User: The site on this ASCH domain-containing protein from Lachnospiraceae mixes acidic, basic and hydrophobic side chains with exposed backbone. How can a nanobody satisfy such varied chemistry?

Target: MDGLIVKKRWLNLILSGKKTIEIRGSNTKKIGQTIYLLESGTNLVKGTCIIDSTYPISCSDWSEEREKHCVDISYSELKKRYKRPHAWVLRNVKLTEEEWKYEHPKGAIIWVKDVMPAYELQTGYIDVILRNNM

Starting nanobody: QVQLQESGGGLVQAGGSLRLSCAASGSPVRGNSVTWYRQAPGKQREWVATMDYDGSLNYASSVEGRFTLSRDNAKNTVYLQMNSLKPEDTAVYYCNLRRGANDYWGQGTQVTVSS

The two are predicted to dock like this:
Amino acid sequence: MDGLIVKKRWLNLILSGKKTIEIRGSNTKKIGQTIYLLESGTNLVKGTCIIDSTYPISCSDWSEEREKHCVDISYSELKKRYKRPHAWVLRNVKLTEEEWKYEHPKGAIIWVKDVMPAYELQTGYIDVILRNNM
Amino acid sequence: QVQLQESGGGLVQAGGSLRLSCAASGSPVRGNSVTWYRQAPGKQREWVATMDYDGSLNYASSVEGRFTLSRDNAKNTVYLQMNSLKPEDTAVYYCNLRRGANDYWGQGTQVTVSS
Repeated sequence: MDGLIVKKRWLNLILSGKKTIEIRGSNTKKIGQTIYLLESGTNLVKGTCIIDSTYPISCSDWSEEREKHCVDISYSELKKRYKRPHAWVLRNVKLTEEEWKYEHPKGAIIWVKDVMPAYELQTGYIDVILRNNM
Repeated sequence: QVQLQESGGGLVQAGGSLRLSCAASGSPVRGNSVTWYRQAPGKQREWVATMDYDGSLNYASSVEGRFTLSRDNAKNTVYLQMNSLKPEDTAVYYCNLRRGANDYWGQGTQVTVSS
């Protein structure tokens, strides 16, 4: 099962149900798949969701959907980050019963394909992972 | 005002076929996202299939190969062709239209598949 990497602030808003729209630079082909929600920087699996649709988000959409996307910049600032910003509509957001560490592939910034538990979860050996985060 | 009307539900024997329709008024289906959901009694609503804004087709693994989305722009209608129906497909089927940030729902249509 694939996973979406999300920064901690945005992931917390998604998991609380406040943020129902994720903002990205393009559409996605992973519509309808159950995906993991992966916390950036901690390498934790924190939940699951489905992306049920996407749309290119307009200036008027941006203003009207502030409560759903939870992003506090202007549309002109958004357009500096993304040539064609897209909304990814999230549904079926669920927290995991227990958070667990996943093996983060080097260079992954958006997606992790076939999310696997980190070695420490399989063997109870966590020291290797902690030393590598220096 | 955007309105959706589902139709084409009914009772069918296992292995049979039905074609659901989602007719829209007040908004084109072309260039917008149309999604089918279903809900069986006592269960959570389940995603079934999406025709996304760019026309790409997406199906739940439980229905892929059996269900087919199509669109008639002249009738402003999206269809869900359901073949090889199973008792597990029994549910109320709901159509959703997403036009940018706006989200519209039909009332649902009952599909019952008997063994």

Model: The structures and binding changes here are computational predictions, not observations. Numbering is sequential along each chain, with no antibody scheme. Initially, the binder's CDR2 lies against target I31 and T54 to P56, while CDR3 reaches target D52, D61, E65 and R91. Each candidate is compared with the template, the best design so far.

User: Would you keep or drop a candidate with G100→K and D103→E in CDR3?

Model: Keep it as the template; predicted binding improves greatly. Glycine hardly reaches the target, whereas lysine lies against target Y55 and forms a salt bridge with D61. That plausibly outweighs position 103 losing its bridge to target R91 in this model, though neither mutation is tested alone.

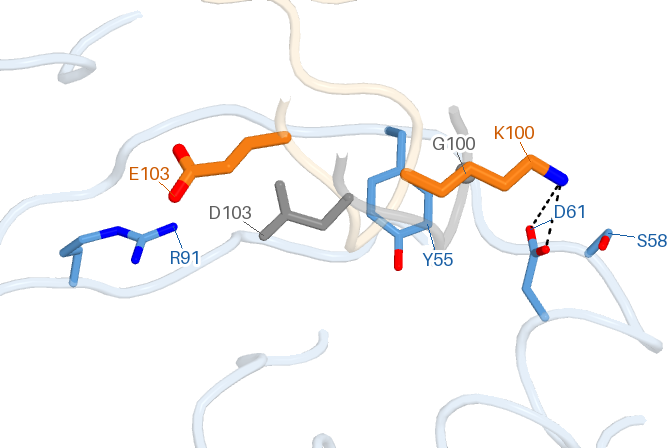
G100→K and D103→E near target Y55, D61 and R91, with old side chains gray, new ones orange and target residues blue. Here and below, any dashes link polar atoms that lie close in one sampled model; a bond that most other predictions lack is treated as absent in the text.

User: Is N58→F in CDR2 with A101→V in CDR3 a stronger binder, a weaker one, or no change?

Model: A stronger binder by prediction, and the new template. Phenylalanine keeps asparagine's contact with target I31 and adds K29. Valine keeps alanine's contact with target K68 and adds E65. Both may help by covering nonpolar surface, including the carbon stems of charged side chains.

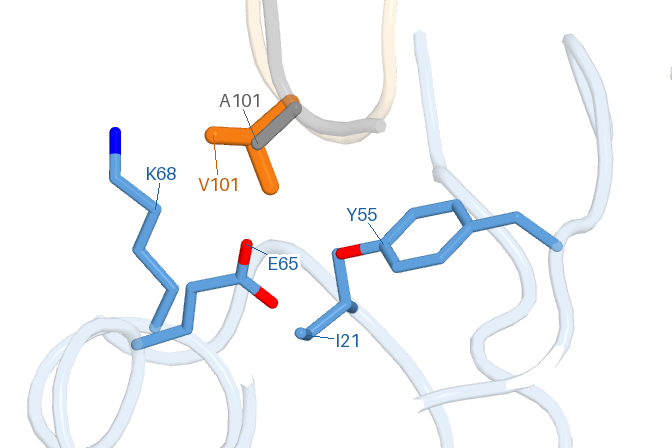
A101→V beside target I21, E65 and K68.

User: What is your verdict on R98→T and K100→R in CDR3?

Model: Unfavourable; predicted binding drops sharply. Arginine at 100 reproduces lysine's contacts, but the short threonine gives up R98's salt bridge to target D52 and its packing on V89. Position 98 is the likelier cause.

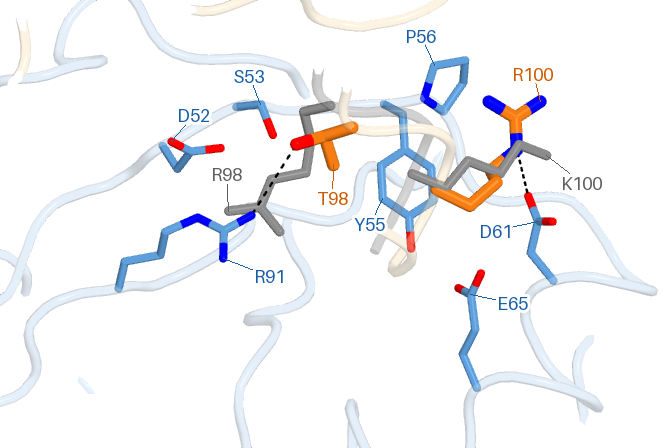
R98→T and K100→R near target D52, Y55 and D61.

User: Are R30→I and S33→A in CDR1, with D52→N in CDR2, affinity-maturing?

Model: Yes, predicted affinity rises, and all three enter the template. Position 30 has no stable target contact either way, and 33 only grazes the surface. Binder N52, like the aspartate, touches target I31 and hydrogen-bonds to T54's side chain and backbone. A neutral amide may be cheaper to bury, but the contacts don't explain the gain.

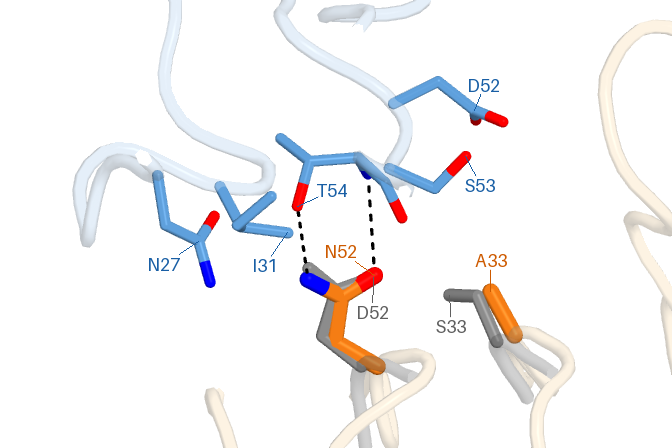
Binder D52→N and S33→A near target I31, S53 and T54.

User: Keep or drop F58→I, N96→R and K100→G?

Model: Drop them; modelled binding suffers badly. Isoleucine only brushes target K29 and I31, and glycine loses the bridge to target D61. In CDR3, R96 replaces a marginal contact with a bridge to target D52, but sits near the like-charged R91, so it probably offers little compensation.

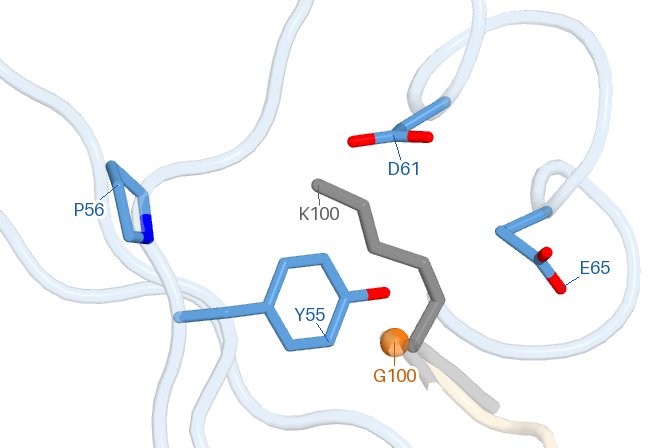
K100→G near target Y55 and D61.

User: Stronger, weaker or unchanged with K100→L and E103→Y?

Model: Much weaker, the model predicts. In the current template, E103 does pair with target R91, while K100 pairs with target D61. The uncharged replacements lose both bridges and make only glancing contact. Binder R98's bridge to target D52 also goes, suggesting these charge pairs support one another.

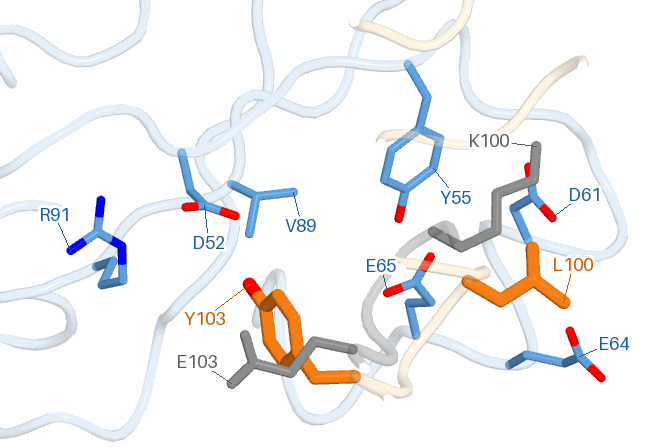
K100→L and E103→Y near target Y55, D61 and R91.

User: How would you judge F58→Y with R98→F?

Model: Unfavourable; computed binding falls steeply. Tyrosine preserves the packing on target K29 and I31. F98 rests on target Y55 and V89 but cannot pair with D52, so extra packing seems a poor trade for that charge.

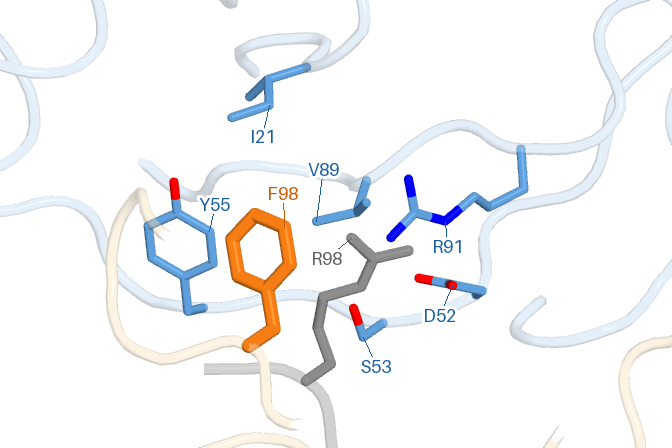
R98→F near target D52, Y55 and V89.

User: Do Y53→H in CDR2 and N96→S mature affinity?

Model: No, they erode predicted affinity. Histidine still covers target T54, Y55 and P56, but loses tyrosine's packing and hydrogen bond with H86, probably because it is shorter. Serine loses only a faint contact with target R91.

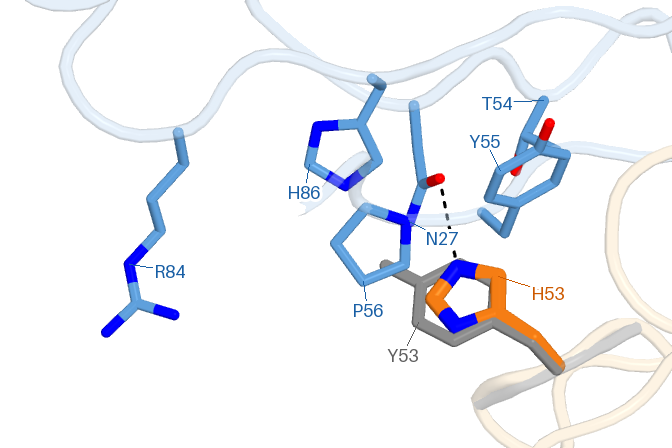
Y53→H beside target T54, Y55, P56 and H86.

User: Would you keep Y53→F, F58→H and R98→N?

Model: Drop them; predicted binding is far poorer. F53 retains the packing but lacks the hydroxyl that bonds to target H86. H58 keeps target I31 and loses K29. N98 swaps the salt bridge for hydrogen bonds to target D52 and S53. Any of these could contribute.

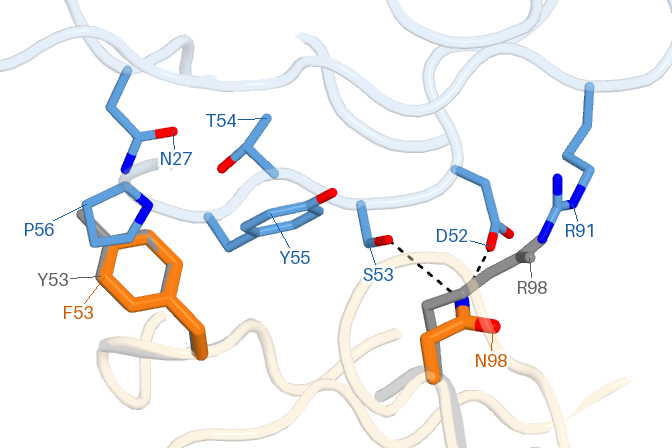
Y53→F and R98→N near target D52, S53 and Y55.

User: Which bin fits K100→S with E103→R: stronger, weaker or unchanged?

Model: Weaker, by a wide predicted margin. Serine hydrogen-bonds to target D61 but loses the charge pairing and the packing on Y55. R103 finds no stable partner, perhaps repelled by target R91, which glutamate pairs with.

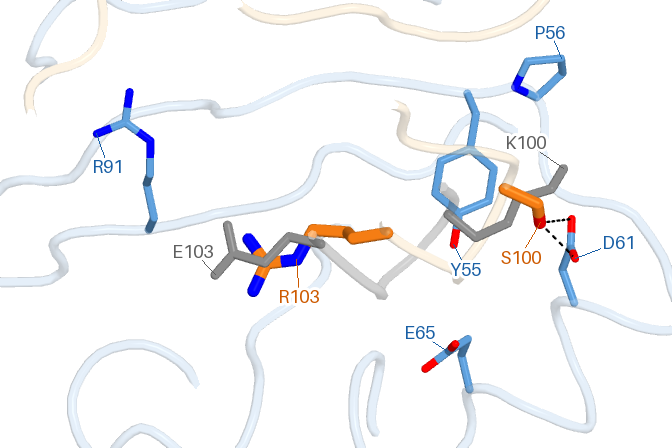
K100→S and E103→R near target D61 and R91.

User: Your verdict on N52→F and Y53→L in CDR2?

Model: Strongly unfavourable in the prediction. The model cannot place this candidate reliably, so its contacts are unknown. Phenylalanine cannot make binder N52's hydrogen bonds to target T54, and leucine cannot make Y53's to target H86, which may leave the loop unanchored.

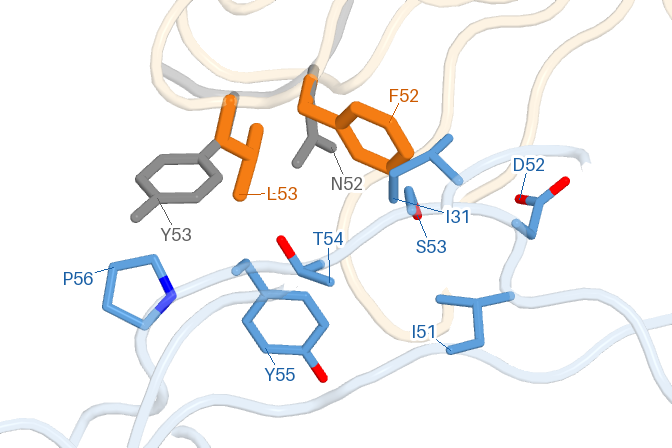
N52→F and Y53→L overlaid on the template's pose, near target I31, T54 and Y55.

User: Would Y53→L with D54→Y count as affinity-maturing?

Model: No, predicted affinity erodes severely, again with no trustworthy binding geometry. The mutations remove the ring covering target T54 to P56 and the carboxylate that hydrogen-bonds to target N27. Either loss could unsettle CDR2.

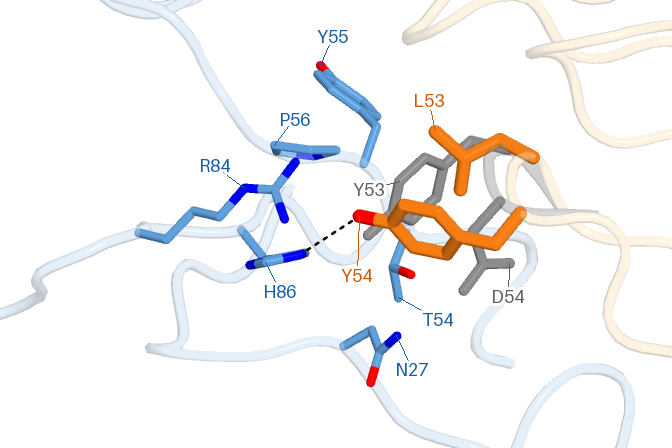
Y53→L and D54→Y near target N27, T54 and H86.

User: Keep or drop Y53→Q, F58→T and V101→L?

Model: Drop them; expected binding declines sharply. Glutamine bonds to the backbone of target T54 but loses P56 and H86, while threonine loses target I31. Leucine adds target V89 to valine's contacts, now I21, E65 and K68, apparently too little to offset losing two aromatic rings.

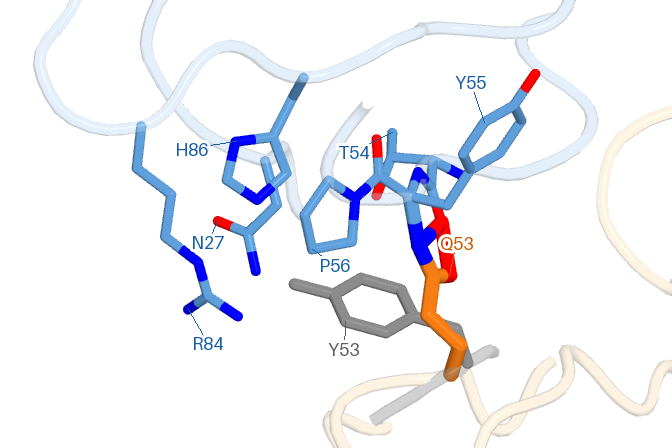
Y53→Q near target T54, P56 and H86.

User: Is N52→T, Y53→S and F58→N stronger, weaker or the same?

Model: Far weaker by prediction, and its placement is uncertain. Small polar side chains replace both CDR2 rings and the amide that bonds to target T54, probably leaving too little surface against target I31 and Y55.

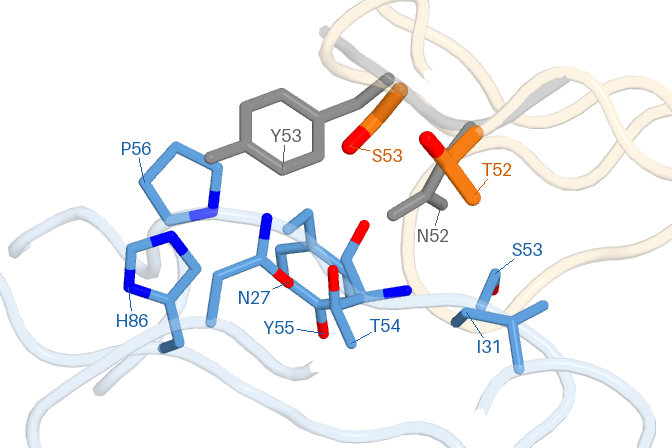
N52→T and Y53→S overlaid on the template's pose, near target I31, T54 and Y55.

User: What verdict would you give T50→Y in CDR2 with R98→D?

Model: Unfavourable; predicted binding plunges, and no dependable complex emerges. Tyrosine may be too bulky where threonine fits against target I31, and aspartate would put a negative charge where arginine pairs with target D52.

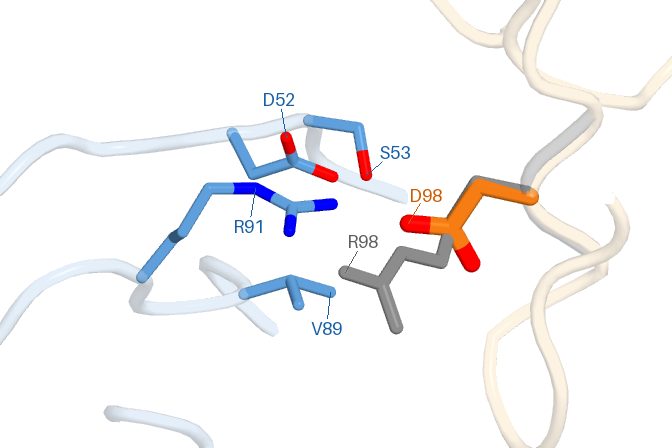
R98→D overlaid on the template's pose, near target D52 and R91.

User: Do N96→D and K100→E improve affinity?

Model: No, modelled affinity decreases. E100 still lies on target Y55 but faces the acidic D61 and E65, and binder R98 loses its bridge. D96 gains a bridge to target R91, despite sitting near target D52. That may explain why the loss is milder than with glycine, leucine or serine at 100, though the accompanying mutations differ.

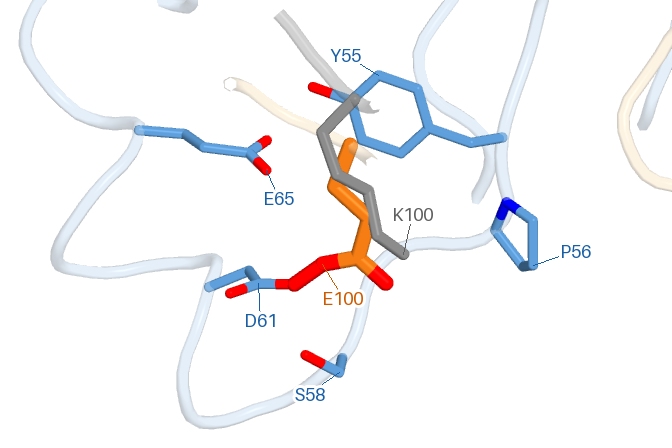
K100→E near target Y55, D61 and E65.

User: Would you keep Y53→V with F58→L?

Model: Drop them; predicted binding suffers heavily. Leucine retains contact with target K29 and I31, but valine only skims target T54 and Y55, and binder N52 loses its bond to the T54 backbone. The ring at 53 may help seat its neighbour.

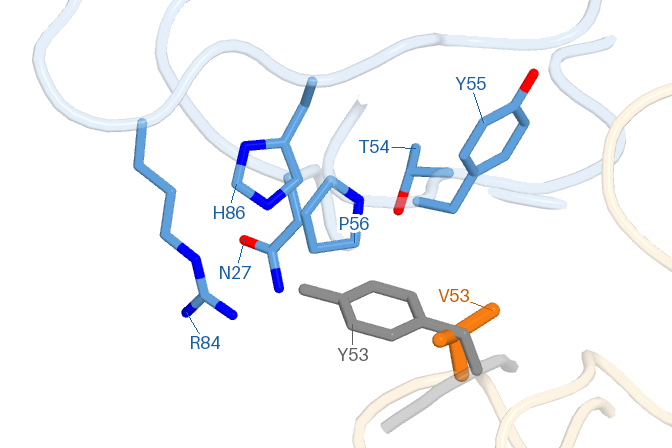
Y53→V near target T54, Y55 and H86.

User: Which design is best overall?

Model: The template carrying R30→I, S33→A, D52→N, N58→F, G100→K, A101→V and D103→E. It is predicted to bind far better than the start, with a confidently modelled interface.

Final nanobody: QVQLQESGGGLVQAGGSLRLSCAASGSPVIGNAVTWYRQAPGKQREWVATMNYDGSLFYASSVEGRFTLSRDNAKNTVYLQMNSLKPEDTAVYYCNLRRKVNEYWGQGTQVTVSS

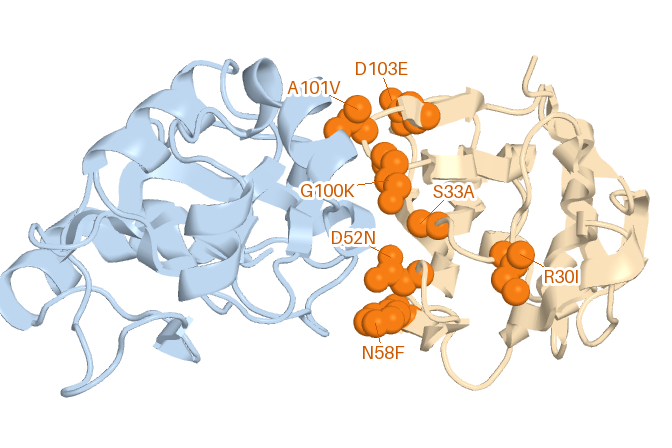
The final complex, with the target pale blue, the binder pale orange and the side chains that differ from the start as orange spheres.

User: What does this target want from a binder?

Model: In CDR2, the predictions favor a hydrogen-bonding side chain at 52 for target T54, tyrosine at 53 to span target T54 to P56 and reach H86, and a large nonpolar group such as phenylalanine at 58 over target K29 and I31. Binder T50 and framework W47 also cover target I31, binder D54 bonds to target N27, and framework Y37 bonds to target D52 and R91.

In CDR3, they favor long, complementary charges: R98 for target D52, K100 for target D61 and E103 for target R91, with a nonpolar V101 against target I21, E65 and K68.

They argue against shrinking the CDR2 rings, adding bulk at 50 or 52, and removing or reversing those CDR3 charges. Because every candidate combines mutations, these single-position preferences remain inferences.